Shaping a nanobody against ribonuclease VapC

A valine on one helix of the bacterial ribonuclease VapC is the landmark of this site: all three CDR loops of the starting nanobody meet it, two through side-chain packing and one through the backbone. The structures and binding effects described here are all model predictions and should not be taken as experimental findings.

Target sequence: MIVLDTSVISEIFRPSPEPRVVEWLVSLTGDVAITSIALAELLAGVRRLPDGRRKDELAQRIGEAIAPYRGSRSVLAFDDDAAERYAEVLVSREAAGAPVGTAEAQIAAICLAHGATCATRNVKDFQHTGVELVDPWKGDA

Starting nanobody: DVQLVESGGGLVQPGGSLRLSCAASESSIFGFLAAWYRQGPGEQRELVAVIFIGGSTYYADSVKGRFTISRDNAKNMVYLLMSNLRPEDTAVYYCNRGASSPWGQGTQVTVSS

In silico complex, binder last:
Amino acid sequence: MIVLDTSVISEIFRPSPEPRVVEWLVSLTGDVAITSIALAELLAGVRRLPDGRRKDELAQRIGEAIAPYRGSRSVLAFDDDAAERYAEVLVSREAAGAPVGTAEAQIAAICLAHGATCATRNVKDFQHTGVELVDPWKGDA
Amino acid sequence: DVQLVESGGGLVQPGGSLRLSCAASESSIFGFLAAWYRQGPGEQRELVAVIFIGGSTYYADSVKGRFTISRDNAKNMVYLLMSNLRPEDTAVYYCNRGASSPWGQGTQVTVSS
């Protein structure tokens, strides 16, 4: 299972997504999911846009994208299993001297609860969490 | 576990149009994304177009503005509308949800006067 964080999800909603990221996405072999945390960040980001057509269109596209998968295994909740992994993530990051942000810790915990790899542009934000990481932008320039 | 069947190819004159279809045996096959690829004579298979969950699309530069990918979730279908076709668009066209999925037989598109 591959979990896409906010940075990767945002890319597929851009007018011209990075070709390397598109090529990586089409190469995926397993189930693809997002976390409710990453979805919340995406929706919050849209709400911060100036009122207008762009904001309205993005909100509609995101709503249409998630509607078939609401309450499914494609949108992963922060549940009691994730809460147990979250405690482990916080302690591990503190022991490494690398405090983790709340959103990143919750995403990492959800990924660990599902045995999932986290795809993110921000690999440093997830170091020492125990989550397997991939950066879709990484490749020849 | 899932079969993809391409159809709609044929012989067409330069400037012509074709609509390719991709049928899946199960409704979940086009969950996150669906894609069209093509392979010309002696060439490597190349990505042509992608449609993501929520309807966002991506096109190779060589086809941008001429090709349109779409999906019909109710019919479990993905389409590629090809307009203003050129001889260099001659290829076998394949649909897939990713490079690791088994390739179908494809559908031949030949653009020739």

Numbering is sequential along each chain, with no antibody scheme. The valine is target Val26, against which binder Leu33 and Val50 rest while binder Ala99 hydrogen-bonds to its backbone. Nearby, the nanobody's Phe32, Phe52 and Tyr58 cover a hydrophobic patch formed by target Leu4, Ile12, Pro19, Val22 and Leu25. Each variant is built on and compared with the current lead, initially this design.

V50M+I53A ranks far worse. Binder Val50 had rested on target Val26, and binder Ile53 on target Ala65 and Tyr69. The variant yields no reliable pose, and the effects of the two substitutions cannot be separated here.

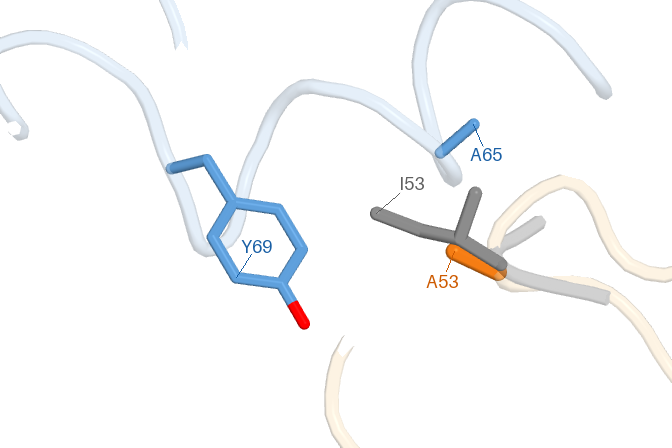
I53A beside target Ala65 and Tyr69, with the old side chain gray, the new one orange and target residues blue. Each close-up shows one of several predicted models, with close polar atoms joined by dashes; the discussion ignores those that don't recur across predictions.

Y58M is strongly disfavored by the calculation. The tyrosine lies against target Pro19 and Val22, whereas with methionine the nanobody cannot be placed with confidence. A flexible chain may be a poor replacement for a flat ring against proline.

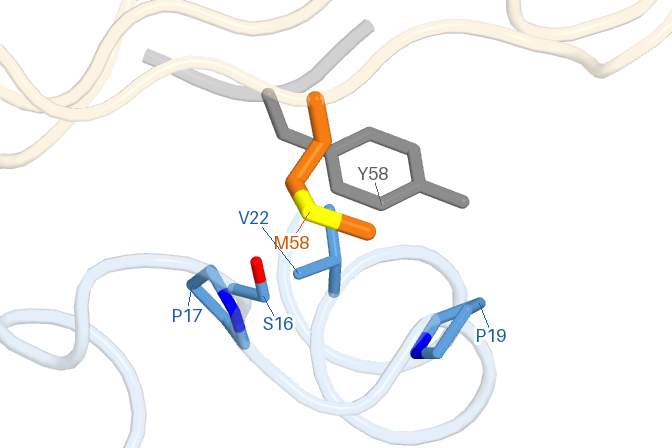
Y58M with target Ser16, Pro17, Pro19 and Val22.

I53A+A99R ranks better and becomes the current lead. The new alanine keeps target Ala65 but gives up Tyr69. The arginine only grazes target Val26, without the earlier backbone hydrogen bond, while binder Tyr37 now meets that valine. These contacts do not readily explain the gain.

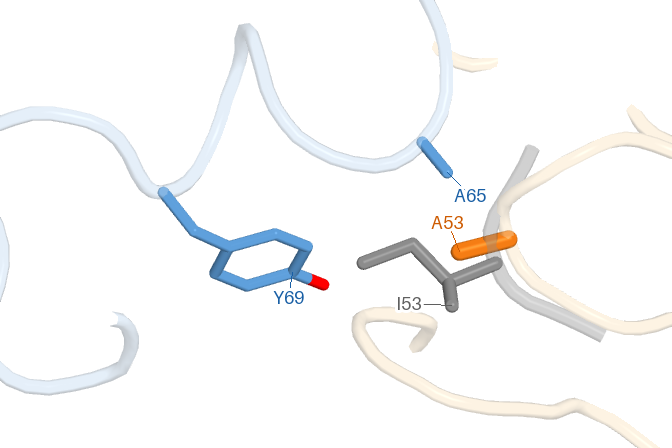
I53A next to target Ala65 and Tyr69.

G98S outperforms the current lead in silico and is carried forward. Glycine hardly reached target Val26, but serine hydrogen-bonds to the backbone of target Val26 and Leu28. A small hydroxyl seems well suited to this exposed main chain, even though binder Tyr37 loses its contact.

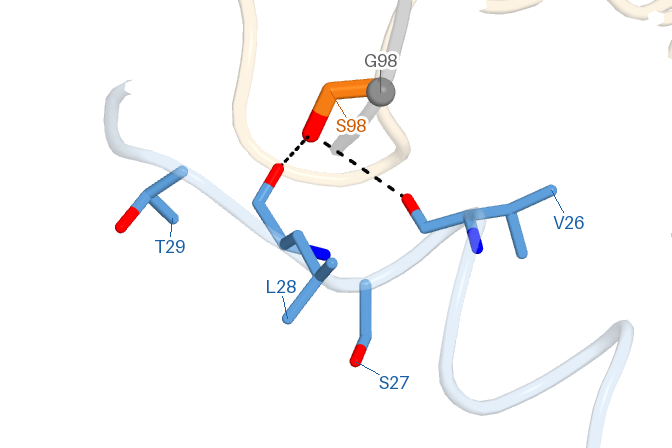
G98S with target Val26, Ser27, Leu28 and Thr29.

S98M underperforms by a wide margin. Methionine trades the serine's hydrogen bonds for packing against target Leu4 and Val32. The nanobody shifts, and its Ser56 loses hydrogen bonds to target Ile12 and Arg61. Accommodating the longer chain probably disturbs the rest of the interface.

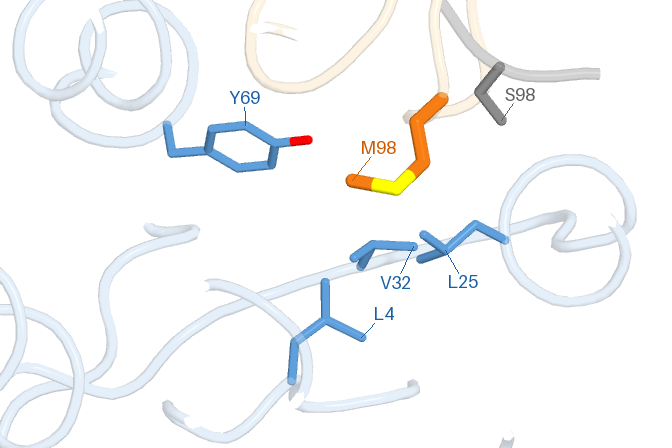
S98M overlaid near target Leu4, Leu25, Val32 and Tyr69.

G54K ranks far worse, and no dependable complex emerges. The glycine sits at the fringe of target Arg61, Glu64 and Ala65. Lysine might crowd that helix, repel the arginine or strain the CDR2 turn, but there is no pose to decide among these.

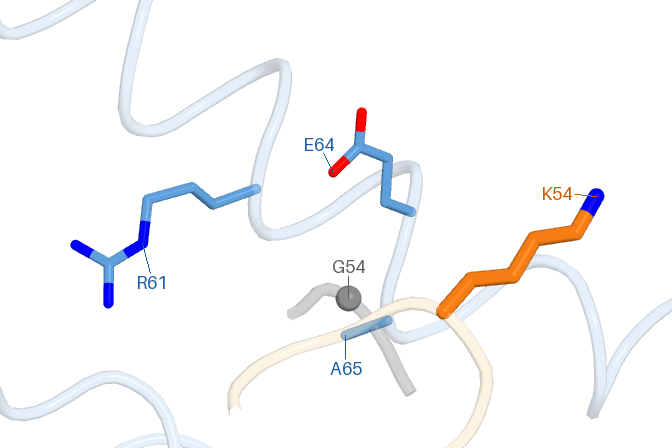
G54K facing target Arg61, Glu64 and Ala65.

G31M+S56M is heavily disfavored. In a displaced pose, binder Met31 reaches target Ile34, Tyr69 and Ser74. Binder Met56 lies on target Pro15 and Pro17, giving up the serine's hydrogen bonds to the target's Ile12 backbone and Arg61. Binder Tyr58 also leaves target Pro19, so the new packing apparently comes at the expense of more useful contacts.

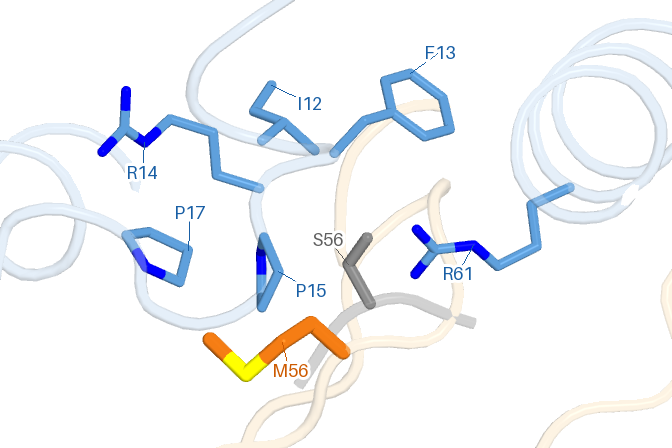
S56M among target Ile12, Pro15, Pro17 and Arg61.

With Y58V, the design ranks much worse. Valine still touches target Val22 but loses Pro19, the nanobody moves, and the backbone hydrogen bond that binder Arg99 makes to target Val26 in the current lead disappears. Hydrophobicity alone seems insufficient without the reach of a ring.

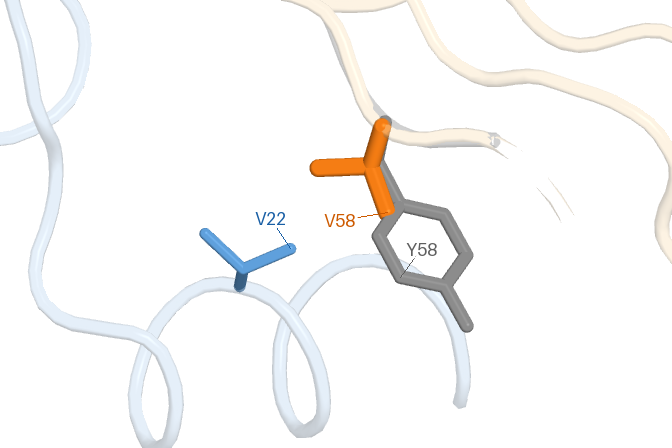
Y58V overlaid beside target Val22.

Y58E+R99Y underperforms severely in silico, giving no trustworthy pose. It removes both the ring on target Pro19 and Val22 and the arginine, which in the current lead forms a salt bridge with target Glu23. A carboxylate on a nonpolar patch is a plausible liability, though either substitution could contribute.

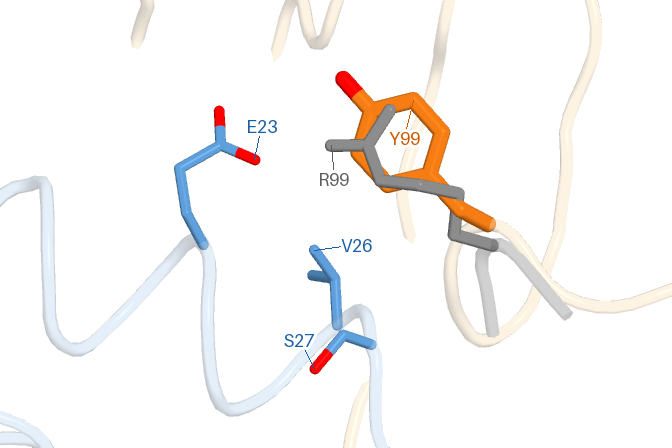
R99Y overlaid near target Glu23, Val26 and Ser27.

F32H+Y58W ranks about the same and is not retained. Tryptophan preserves the packing on target Pro19 and Val22, consistent with a preference for an aromatic ring there. Histidine rests on target Tyr69 in place of the phenylalanine's packing on target Leu4, Ile12 and Leu25. The substitutions could each be neutral or could offset one another.

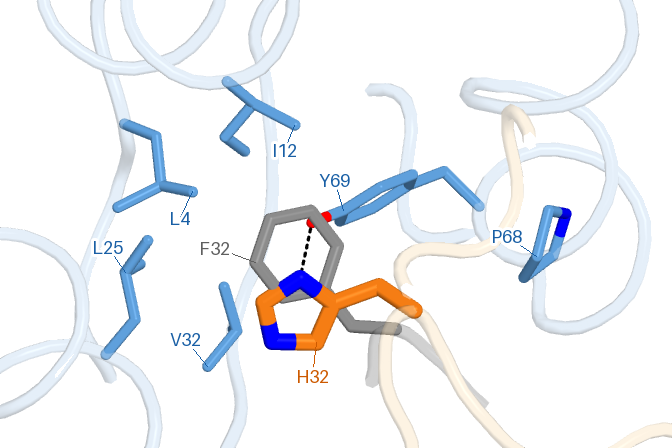
F32H with target Leu4, Ile12, Leu25 and Tyr69.

S98F ranks far below the current lead. The ring finds target Val32 but cannot reproduce the serine's hydrogen bonds. As the pose changes, binder Leu33 comes off target Leu25 and binder Ala53 off target Ala65, suggesting that this bulk is hard to accommodate.

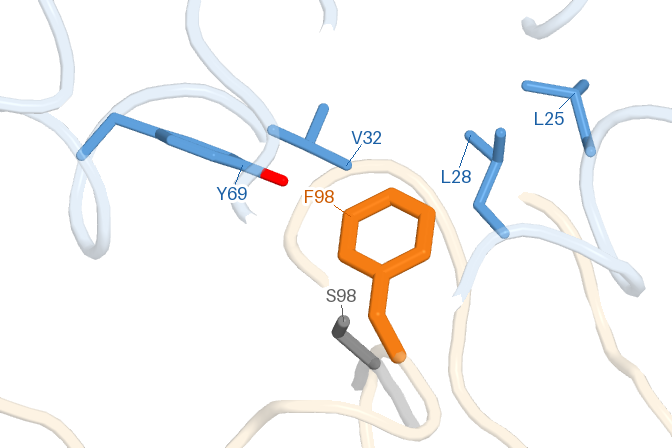
S98F overlaid among target Leu25, Leu28, Val32 and Tyr69.

S98Y is disfavored by the calculation. Tyrosine lies against target Leu25, Val26, Leu28 and Val32, yet the serine's bonds to the backbone are gone, as is the bond from binder Ser56 to target Arg61. Even broad packing does not appear to replace the small polar side chain.

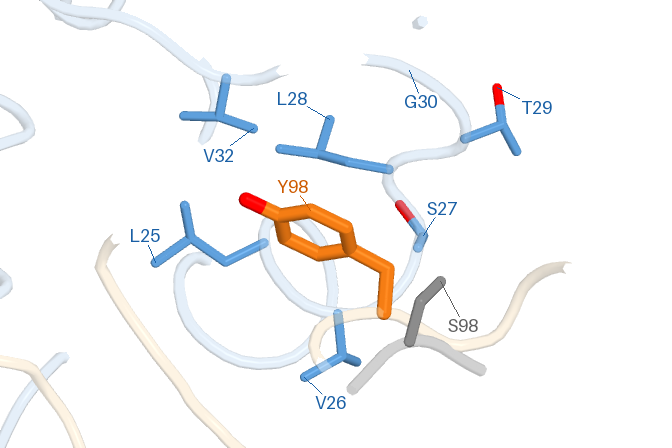
S98Y against target Leu25, Val26, Leu28 and Val32.

Y58M, now made on the lead carrying I53A+G98S+A99R, again ranks far worse. This time there is a pose, a shifted one, in which methionine holds target Val22 but not Pro19. That echoes the valine variant and supports the idea that the ring helps seat the nanobody by spanning both residues.

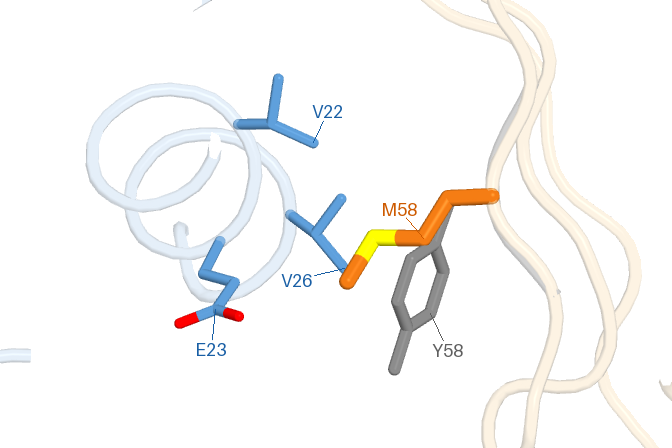
Y58M overlaid near target Val22, Glu23 and Val26.

S100N is favored by the calculation and joins the current lead. Serine leaned on target Thr29, whereas asparagine hydrogen-bonds to the backbone of target Ser27. The amide likely extends the hold that CDR3 has on this stretch of main chain, outweighing a lost contact between binder Phe52 and target Val22.

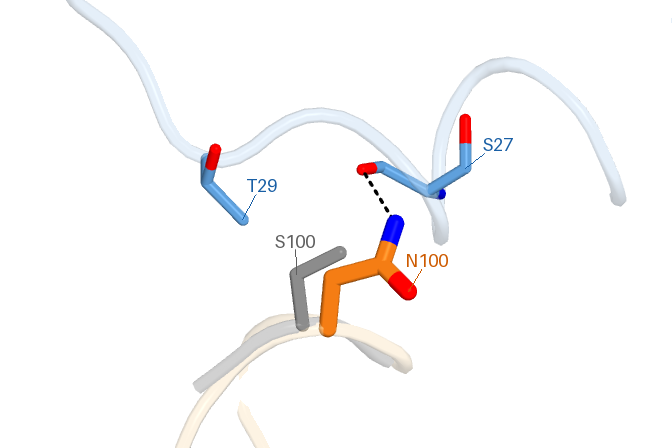
S100N with target Ser27 and Thr29.

R99K leaves the ranking essentially unchanged, so arginine stays. Lysine keeps both the salt bridge to target Glu23 and the backbone hydrogen bond to Val26, and adds packing on target Val26 and Ser27. Either positive side chain seems to serve.

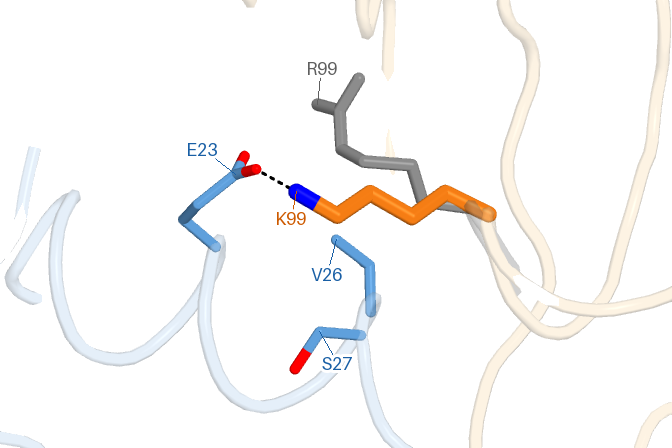
R99K beside target Glu23, Val26 and Ser27.

F32Y+S56F ranks better and takes over as the current lead. Binder Tyr32 keeps target Tyr69 and gains Val32, leaving Leu4, Ile12 and Leu25. Binder Phe56 exchanges the serine's hydrogen bonds for packing among target Ile12, Phe13, Leu58 and Arg61, while the backbones of binder Gly54 and Gly55 now hydrogen-bond to that arginine. Covering nonpolar surface while keeping the arginine engaged may explain the gain, but neither substitution is tested alone.

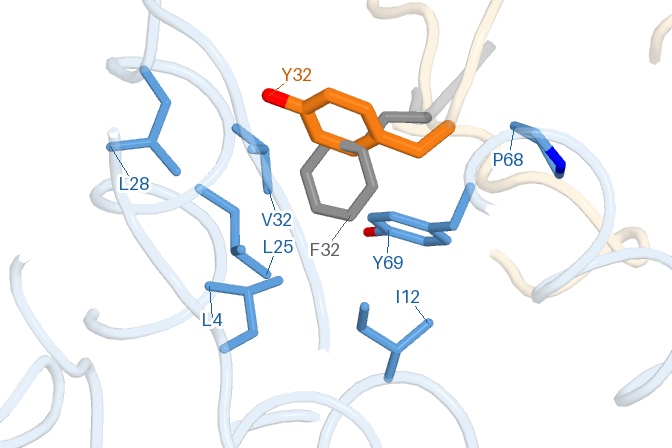
F32Y among target Leu4, Ile12, Leu25, Val32 and Tyr69.

G31V ranks about level with the current lead and is set aside. Valine settles against target Pro68, which glycine only brushed, and binder Phe56 gains target Ile62 and Ala65. Binder Tyr32, Leu33 and Leu47 each lose packing, however, so gains and losses may cancel.

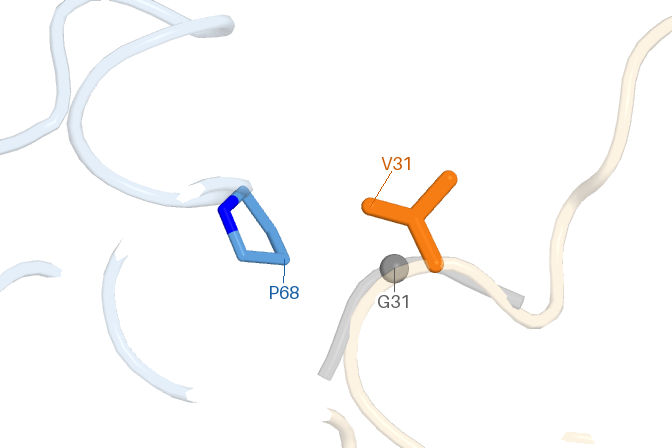
G31V next to target Pro68.

T57A underperforms in silico and is dropped. Threonine only skims target Pro17, and alanine has no consistent target contact, so the interface offers little explanation. The beta-branched threonine may support the strand between binder Phe56 and Tyr58.

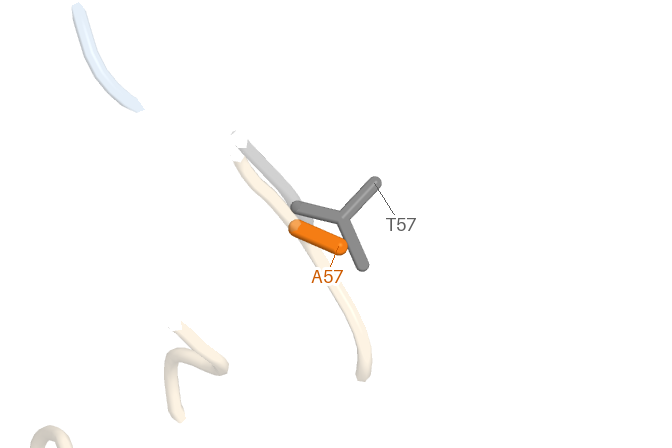
T57A on the nanobody, with no target residue close enough to be drawn.

The best design overall carries F32Y+I53A+S56F+G98S+A99R+S100N. It ranks far better than the starting nanobody, and its interface is predicted with confidence.

Final nanobody: DVQLVESGGGLVQPGGSLRLSCAASESSIFGYLAAWYRQGPGEQRELVAVIFAGGFTYYADSVKGRFTISRDNAKNMVYLLMSNLRPEDTAVYYCNRSRNSPWGQGTQVTVSS

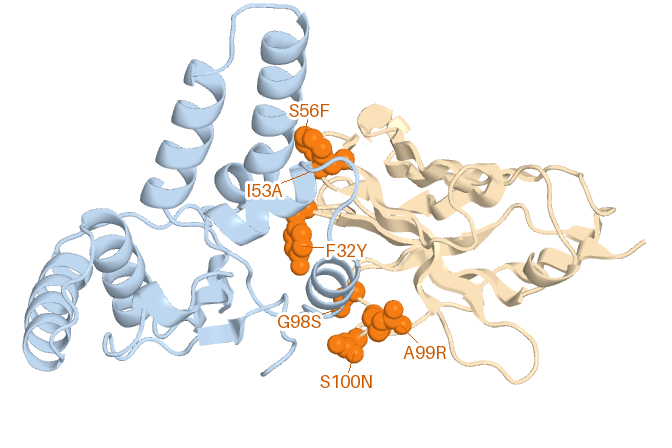
The final complex, with the target pale blue, the binder pale orange and side chains that differ from the start as orange spheres.

The predictions favor a binder that meets the target backbone from Val26 to Leu28 with compact polar side chains, serine at binder position 98 and asparagine at 100. Between them, arginine or lysine at 99 pairs with target Glu23, while binder Leu33, Leu47 and Val50 surround the side chain of target Val26.

In CDR2 they favor aromatic packing: tyrosine, or possibly tryptophan, at 58 across target Pro19 and Val22, alongside binder Phe52, which was never varied, on target Ile12 and Leu25. Binder Phe56, near target Ile12 and Phe13, is supported only jointly with binder Tyr32, and likewise binder Ala53 only with Arg99. The calculations argue against bulky residues at binder position 98, nonaromatic ones at 58, lysine in place of Gly54 and alanine in place of Thr57, and against extra hydrophobic contact that comes with moving the nanobody out of its pose.